# Fitting an antibody Fv to an ArsR family regulator

The surface covered by this antibody Fv ran from a helical face of the target onto a pair of strands and the short loop joining them. The target was a DNA-binding transcriptional regulator of the ArsR family, from Actinomycetes.

Target: MGTVASLDGCADPAAHPEKVRLATENAPGAEELSRVSAIFKLLGDPTRTRLLYALLEAGELCVCDLAAATGTAEATVSQSLRMLRASAVVSGRREGRNVFYRLSDSHVRLLLDVTREHITHHAAAEPQPGAAR

Starting design: VH: EVHLVESGGGLVQPGRSLRLSCAASGFTFSDYDMHWVRQAPGKGLEWVSDITPSSKYIGYADSVKGRFTVSRDNAKNSLYLQMNSLRGEDTAIYYCAKAQTDPEFPEDPYMDVWGQGTTVTVSS VL: DIQMTQSPILLSASVGDRVTITCRASQSIVDSVNWYQQRTNGSPRLLIYAASKLHSGVPSRFSGSGSGTDFTLTINSLQPDDEADYYCQQMYHSKEVTFGAGTRLEIK

Predicted structure:
Amino acid sequence: MGTVASLDGCADPAAHPEKVRLATENAPGAEELSRVSAIFKLLGDPTRTRLLYALLEAGELCVCDLAAATGTAEATVSQSLRMLRASAVVSGRREGRNVFYRLSDSHVRLLLDVTREHITHHAAAEPQPGAAR
Amino acid sequence: EVHLVESGGGLVQPGRSLRLSCAASGFTFSDYDMHWVRQAPGKGLEWVSDITPSSKYIGYADSVKGRFTVSRDNAKNSLYLQMNSLRGEDTAIYYCAKAQTDPEFPEDPYMDVWGQGTTVTVSS
Amino acid sequence: DIQMTQSPILLSASVGDRVTITCRASQSIVDSVNWYQQRTNGSPRLLIYAASKLHSGVPSRFSGSGSGTDFTLTINSLQPDDEADYYCQQMYHSKEVTFGAGTRLEIK
Repeated sequence: MGTVASLDGCADPAAHPEKVRLATENAPGAEELSRVSAIFKLLGDPTRTRLLYALLEAGELCVCDLAAATGTAEATVSQSLRMLRASAVVSGRREGRNVFYRLSDSHVRLLLDVTREHITHHAAAEPQPGAAR
Repeated sequence: EVHLVESGGGLVQPGRSLRLSCAASGFTFSDYDMHWVRQAPGKGLEWVSDITPSSKYIGYADSVKGRFTVSRDNAKNSLYLQMNSLRGEDTAIYYCAKAQTDPEFPEDPYMDVWGQGTTVTVSS
Repeated sequence: DIQMTQSPILLSASVGDRVTITCRASQSIVDSVNWYQQRTNGSPRLLIYAASKLHSGVPSRFSGSGSGTDFTLTINSLQPDDEADYYCQQMYHSKEVTFGAGTRLEIK
């Protein structure tokens, strides 16, 4: 067993060195972590999430239809969709004076589906038989 | 070279009709929204009408609704404006304009190419 | 309809000056503002789109700024051939296209 005589950093502070090495070796780089973090930060907004799930269900919607479907002010929808498009979470196409938005790729759809599935599993959990009487 | 050339303007009496044409060259006309914009003498620019590539969506300014009809013939690279029941306030230079959108910014279209204009004068 | 209130109506300046023209929308249009130049007897020419993006071939002394309702066209180091009328334009989604009333820029 290791000793506490390692004040100069000789003692191994990690409980499981092989697991630590594995995690370190497979860690994403700083740039990748920044991009991943930014995506989750973008998705962590209830308004943007509401818009994304509306698009998941309908496929493609214009701004006014998204505003109606989500009960969100049209200006807020517009600004949110621009943010989502700038981050490649949604894509837009113009047809005449309308812009139609859709989820940009299958990874965004998968993330939204998996999140909903996770929530459903938690909601489906039955109360545990307690130490009831 | 990208060009838009309007024609068909002239002097007409109130209540009469006139048809404007806009000939396009140097780009794939059938890919772009097209617009009519007019400018009364000494005044600013006023949007008149737009039309999508397939003519599926068409818009008119309130001041011309029911009197003007926009159309396009993609095989002839041509945009048209049929102007009926002309009034003095329709006197203007009429421009056709090509609408463009950067694909990365579909929310923010712009009119990147304009014709030289054709003059319509409605006078008794 | 979205009204675009442009000011000033008339602007007089000298070569080398920095001038600004403002445009106010009657509701938020985010960045859906374009700026056009029209010289005497000429057709409109696009300068700026999406509030701040410089159109190809336009000199870098032209710039645009703003978002929401308040927008500015700036011309740095004014040149003689910048004498023209300037128009802001909104092309916000689902609305009729509208222009500001215009600003005449005269070079002394």

All structures and shifts in binding described here were computed, and none was measured. Numbering is sequential along each chain. Binder residues carry VH or VL, and unprefixed residues belong to the target. Each round modified the current lead, initially the starting design.

## Round 1

In VL Y92H + VL E96S, the changes removed VL Tyr92, which hydrogen-bonded to target Ser78, and VL Glu96, which grazed Arg97. The pair seemed to leave predicted affinity where it was, and was not kept. Both new residues made only glancing contact, suggesting that the tyrosine's hydrogen bond was worth little.

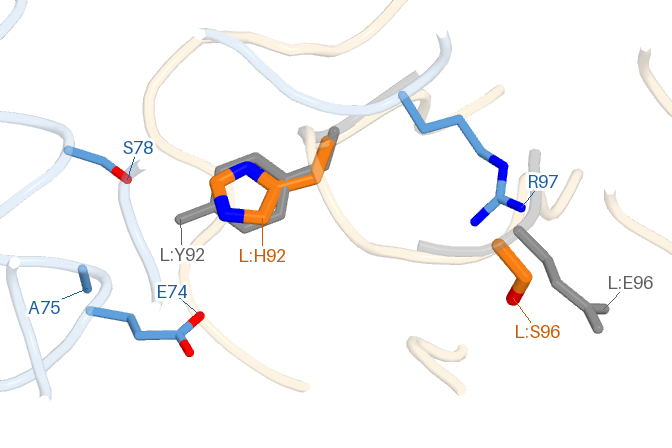
VL Y92H + VL E96S, with old side chains gray, new ones orange, and target Glu74, Ala75, Ser78 and Arg97 blue. These views use one predicted model apiece and draw its polar contacts as dashes; the text counts only contacts that most of the models share.

## Round 2

VH E107D + VL E96D shortened two acids. VH Glu107, in CDR-H3, lay against target Arg82 and Tyr101, formed a salt bridge with Arg85, and made a hydrogen bond to Tyr101 and a backbone one to Arg94; VL Glu96 was peripheral. With the current lead as the baseline, the pair sharply lowered predicted affinity. The complex could not be modelled reliably, though a shorter acid at VH 107 might struggle to reach all those partners.

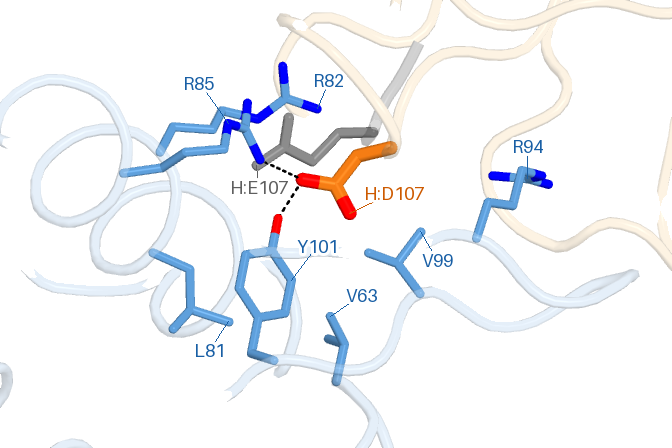
VH E107D among target Arg82, Arg85, Arg94 and Tyr101.

## Round 3

Next came VH D50S + VH G59K + VL D31N. VH Asp50 had formed a salt bridge with target Arg97, VH Gly59 had brushed that arginine, and VL Asp31 had brushed Arg82. The variant showed greatly reduced predicted binding and had no dependable placement. Removing an acid and adding a lysine beside Arg97 plausibly turned attraction into repulsion.

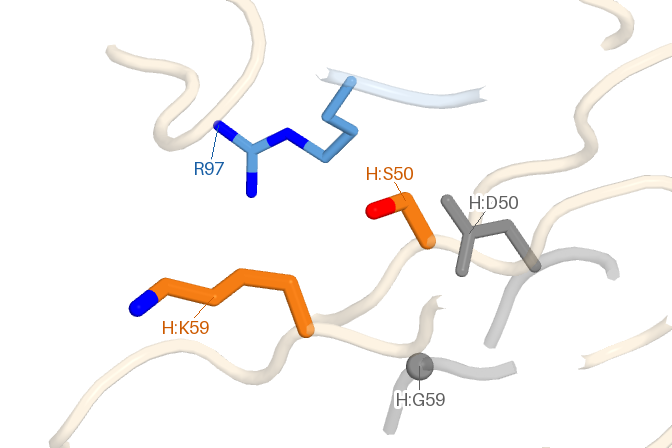
VH D50S + VH G59K beside target Arg97.

## Round 4

VH G59S + VH F105T + VL Y92V replaced residues that respectively skimmed target Arg97, skimmed Arg85 and hydrogen-bonded to Ser78. The combination was neutral for modelled binding and was set aside. The Ser78 bond disappeared, as did the contact of VL Val30 with Gln79, so both looked dispensable.

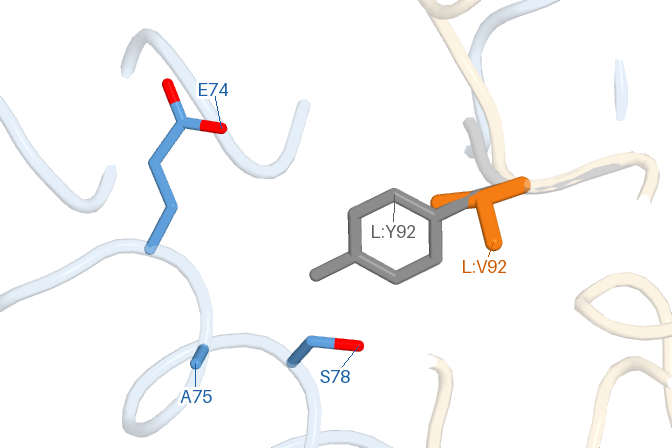
VL Y92V with target Glu74, Ala75 and Ser78.

## Round 5

VH E107D + VH D108Y altered the glutamate paired with target Arg85 and the aspartate paired with Arg82. In the calculations, this appeared to compromise binding. No trustworthy structure emerged, leaving the share of each change unknown.

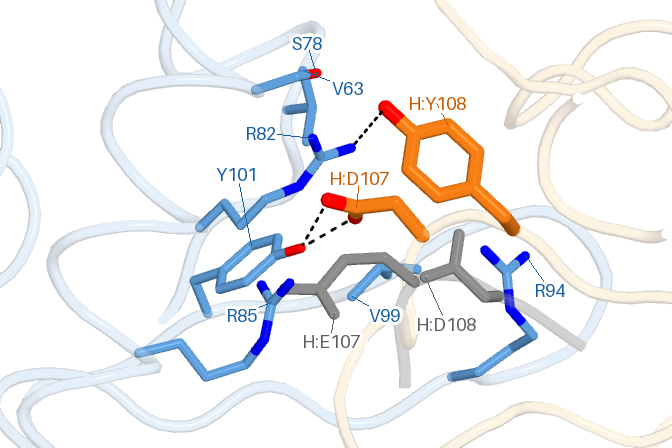
VH E107D + VH D108Y near target Arg82, Arg85, Arg94 and Tyr101.

## Round 6

VH T101I + VH E107D + VL V30G involved the same glutamate, along with VH Thr101, at the fringe of target Arg94, and VL Val30, which rested on Gln79 and Arg82. The trio seemed to leave predicted affinity lower. Its binding geometry was uncertain, but trimming two side chains around Arg82 may have cost packing.

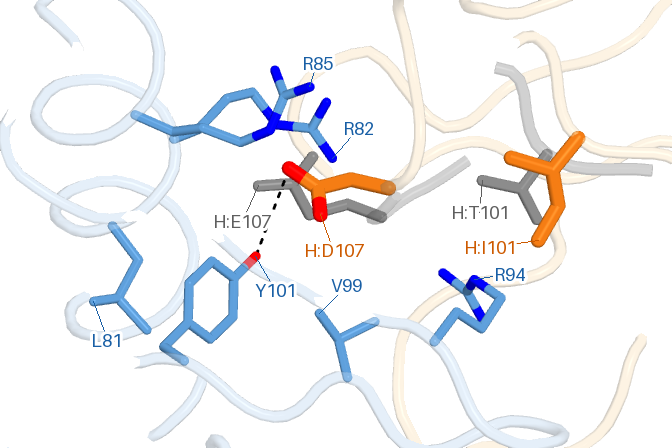
VH E107D + VH T101I with target Arg82, Arg85, Arg94 and Tyr101.

## Round 7

VH E107F + VL K95P exchanged the acid facing target Arg85 and a lysine that shared a backbone hydrogen bond with Arg97. Relative to the current lead, computed affinity fell steeply, and the Fv found no convincing position. Either change could be responsible, since phenylalanine cannot form a salt bridge, while proline constrains the backbone and lacks an amide hydrogen.

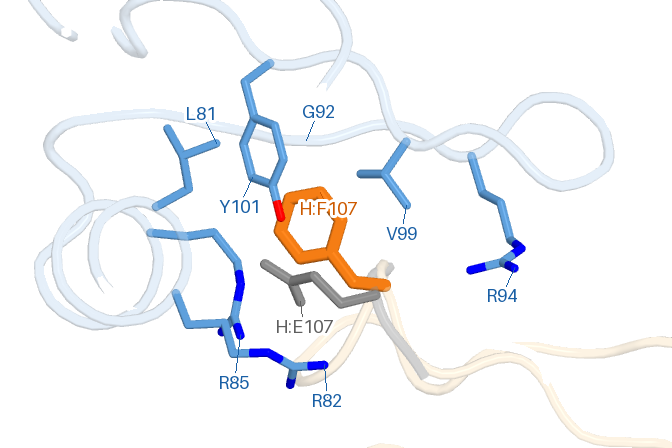
VH E107F, laid onto the earlier design's pose, with target Arg82, Arg85, Arg94 and Tyr101.

## Round 8

In VH T101K + VL M91I, both original residues only just reached target Arg94. The variant showed reduced binding in the prediction. There were no reliable contacts to explain this, although a lysine near Arg94 would bring like charges together.

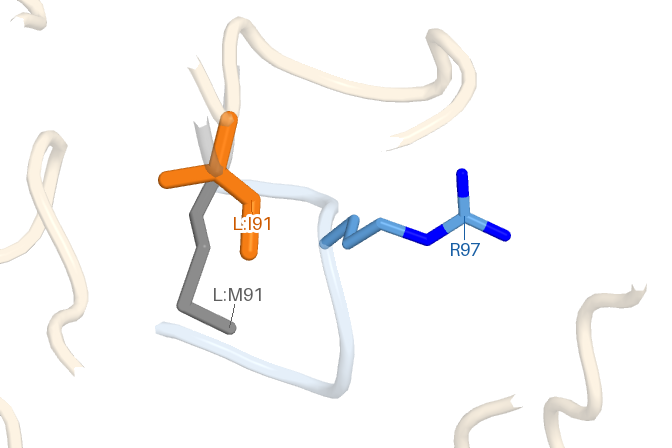
VL M91I beside target Arg97.

## Round 9

VH F105Q + VL Y92F replaced the phenylalanine skimming target Arg85 and the tyrosine bonded to Ser78. The changes helped predicted binding, and this variant became the current lead. VL Phe92 settled against Ser78, VL Lys95 gained a salt bridge with Glu74, and VH Gln105 stayed marginal. Keeping the ring without its hydroxyl may have seated CDR-L3 better, but neither change was tested alone.

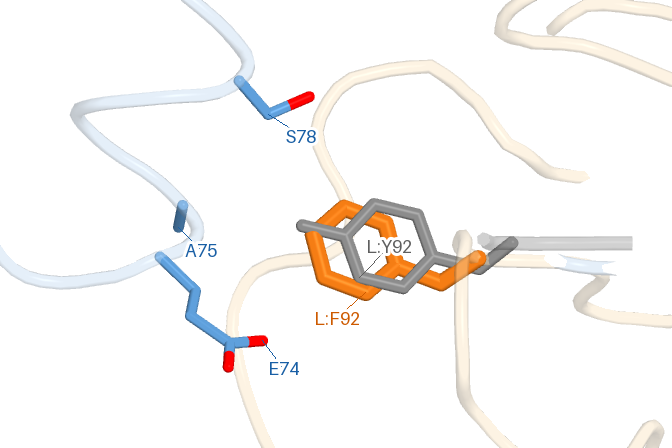
VL Y92F with target Glu74, Ala75 and Ser78.

## Round 10

VH T101V + VH D108Y + VL M91E followed. VH Thr101 and VL Met91 had grazed target Arg94, while VH Asp108 had formed a salt bridge with Arg82. As modelled, the set appeared to boost binding, and all three changes were carried forward.

VH Val101 now leaned on Arg94, and VH Pro106 on Arg93 and Arg94. VH Tyr108 lay against Arg82, whose salt bridge passed to VL Asp31, and VL Glu91 sat loosely by Arg94 and Arg97. The arginines probably gained nonpolar cover while still having negative charge nearby.

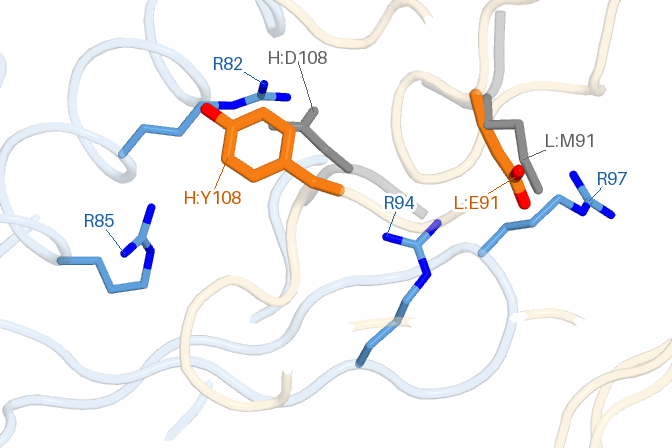
VH D108Y + VL M91E with target Arg82, Arg85, Arg94 and Arg97.

## Round 11

VH P106I + VH E107D changed a proline nestled among target Arg85, Gly92, Arg93, Arg94 and Val99, and the glutamate lying against Arg82, Arg85 and Tyr101. The pair seemed to leave expected affinity lower. VH Asp107 kept the Arg85 salt bridge and Tyr101 hydrogen bond but lost its packing, and VH Ile106 no longer covered Gly92 or Val99. VH Tyr108 and VL Val30 also came away from Arg82, suggesting a generally looser fit.

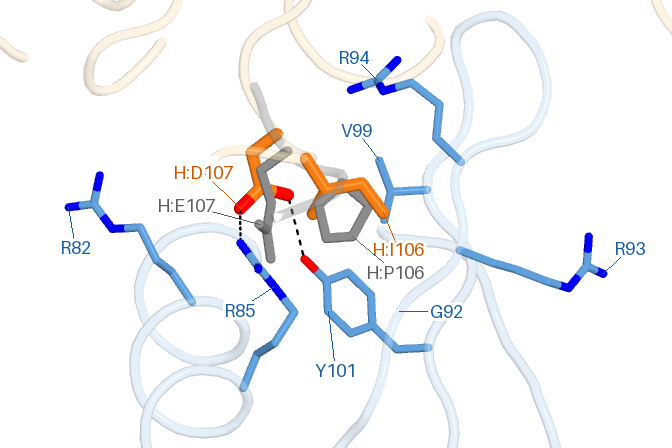
VH P106I + VH E107D among target Arg82, Arg85, Gly92, Arg94, Val99 and Tyr101.

## Round 12

VH G59N + VL S28Q affected residues in faint contact with target Arg97 and Ala75, respectively. Against the current lead, predicted affinity stayed at baseline, and neither change was retained. The new amides were equally peripheral, which probably explained the indifference.

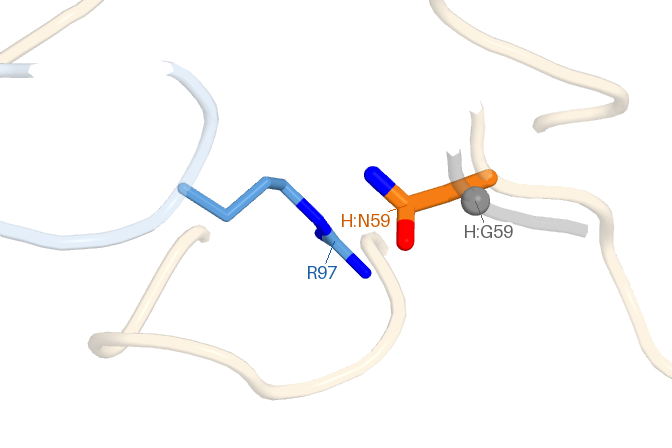
VH G59N beside target Arg97.

## Round 13

VH P109I + VL S28T replaced a proline resting on target Arg94 and the serine near Ala75. The variant showed essentially unchanged modelled binding and was not adopted. VH Ile109 still met Arg94, VL Thr28 reached Ala75, and VH Glu107 regained a backbone hydrogen bond to Arg94. Those gains may have been offset, as VH Glu104 lost its backbone bond to Arg85 and VH Pro106 its packing against Arg93 and Arg94.

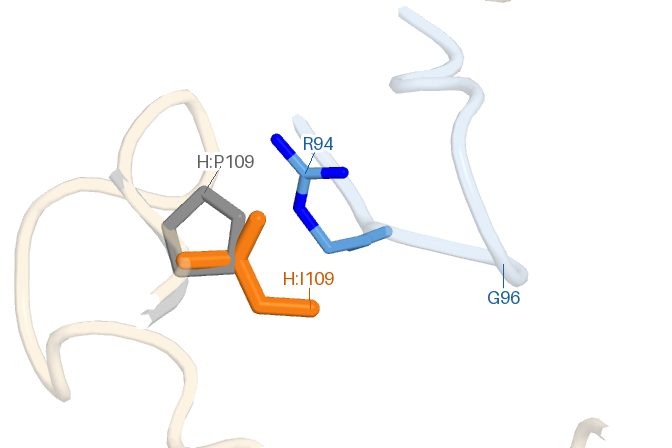
VH P109I with target Arg94 and Gly96.

## Round 14

VH P109M + VL S32N changed that same proline by target Arg94 and a serine hydrogen-bonded to Arg82. The pair helped computed binding and entered the current lead.

Both new residues preserved those contacts. VH Tyr108 gained a hydrogen bond to Arg82, VL Val30 reached Ala75, and CDR-H3 otherwise traded contacts as in round 13. The added bond to Arg82 was thus a plausible source of the gain, though it could not be assigned to either change.

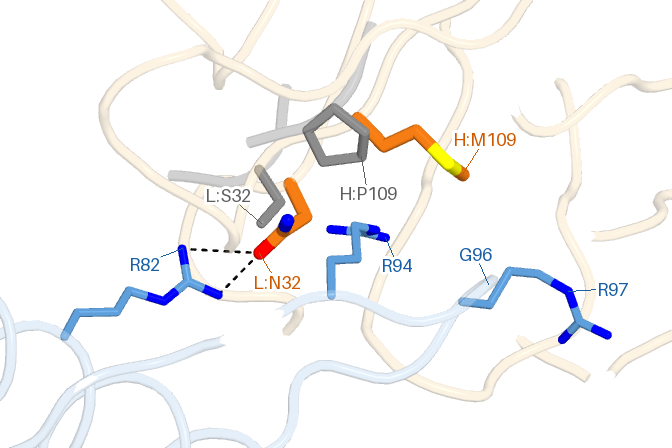
VH P109M + VL S32N with target Arg82, Arg94, Gly96 and Arg97.

## Round 15

VH E107D + VH M109Y altered the glutamate set among target Arg82, Arg85 and Tyr101, and the methionine on Arg94. By prediction, it appeared to compromise binding. VH Tyr109 still lay on Arg94, and VH Asp107 kept the polar bonds but lost packing against Arg85 and Tyr101. As in round 11, glutamate's extra methylene seemed useful, although the bulkier tyrosine may also have contributed.

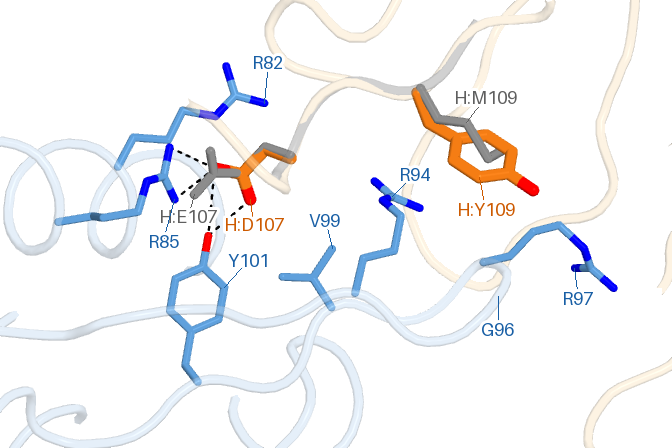
VH E107D + VH M109Y near target Arg82, Arg85, Arg94 and Tyr101.

## Round 16

VH M109P + VL H93Y returned the methionine on target Arg94 to proline and replaced VL His93, which touched Val63 and hydrogen-bonded to Ser78 and Arg82. This seemed to leave predicted affinity lower. VL Tyr93 kept only the Val63 contact; VH Pro109 still met Arg94, but VH Glu107 lost its backbone bond there. The larger phenol probably could not reproduce the imidazole's hydrogen-bonding geometry, and the reversion may have added to the cost.

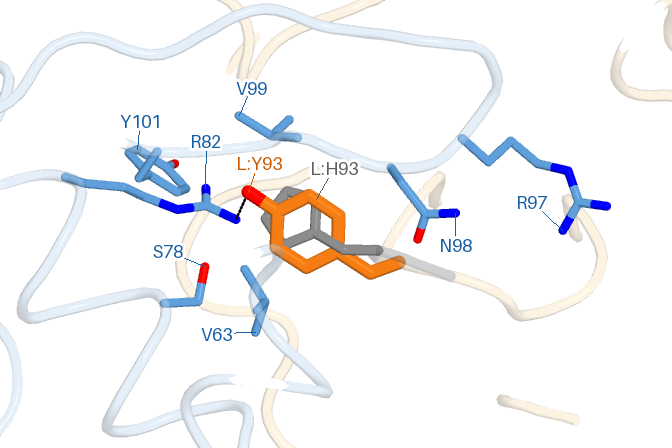
VL H93Y with target Val63, Ser78 and Arg82.

## Round 17

VL F92L + VL K95S removed a ring spanning target Glu74, Ala75 and Ser78, and the lysine paired with Glu74. Compared with the current lead, the changes lowered modelled affinity. VL Leu92 made only slight contact, while VL Ser95 kept the backbone bond to Arg97 but could not form the salt bridge. A looser hold around Glu74 was the likely cause.

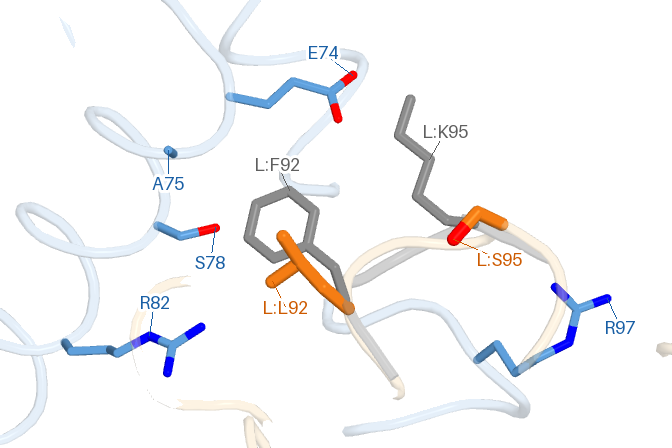
VL F92L + VL K95S with target Glu74, Ala75, Ser78, Arg82 and Arg97.

## The resulting design

The best design was that of round 14, predicted to bind far better than the start. It carried VH T101V + F105Q + D108Y + P109M and VL S32N + M91E + Y92F.

Final design: VH: EVHLVESGGGLVQPGRSLRLSCAASGFTFSDYDMHWVRQAPGKGLEWVSDITPSSKYIGYADSVKGRFTVSRDNAKNSLYLQMNSLRGEDTAIYYCAKAQVDPEQPEYMYMDVWGQGTTVTVSS VL: DIQMTQSPILLSASVGDRVTITCRASQSIVDNVNWYQQRTNGSPRLLIYAASKLHSGVPSRFSGSGSGTDFTLTINSLQPDDEADYYCQQEFHSKEVTFGAGTRLEIK

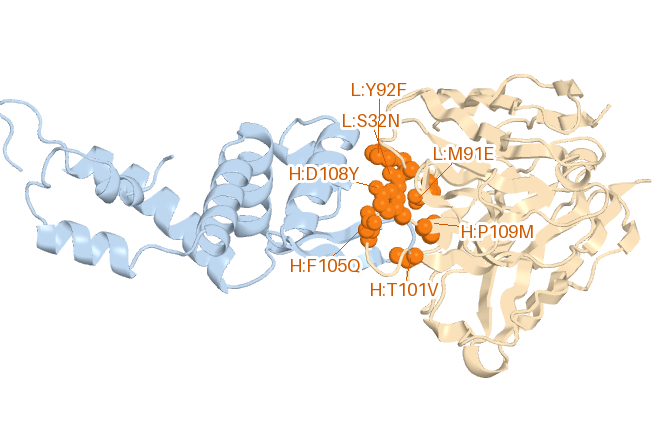
The whole final complex, with the target pale blue, the binder pale orange, and side chains that differ from the start as orange spheres.

## What this target wants

The predictions favored a binder that gave the target's arginines both negative charge and close packing. In the final model, VH Glu107 paired with Arg85, VL Asp31 with Arg82, VL Glu91 with Arg94, and VH Asp50 with Arg97. CDR-H3 supplied much of the fit, with proline at VH 106 against the strands, nonpolar side chains at VH 101 and VH 109 along Arg94, and tyrosine at VH 108 joining VL Asn32 in hydrogen bonding to Arg82.

On the helical face, the models favored phenylalanine at VL 92, a hydrogen-bonding histidine at VL 93, and lysine at VL 95 opposite Glu74. Backbone hydrogen bonds tied VL Ser94 and VL Lys95 to Arg97.

They disfavored every variant that replaced VH Glu107, even with aspartate, as well as those that introduced lysine near Arg94 or Arg97, removed VH Asp50, or put proline at VL 95. VL 28 and VH 59 tolerated the uncharged polar residues tried. Because changes always came in groups, each of these preferences remained an inference.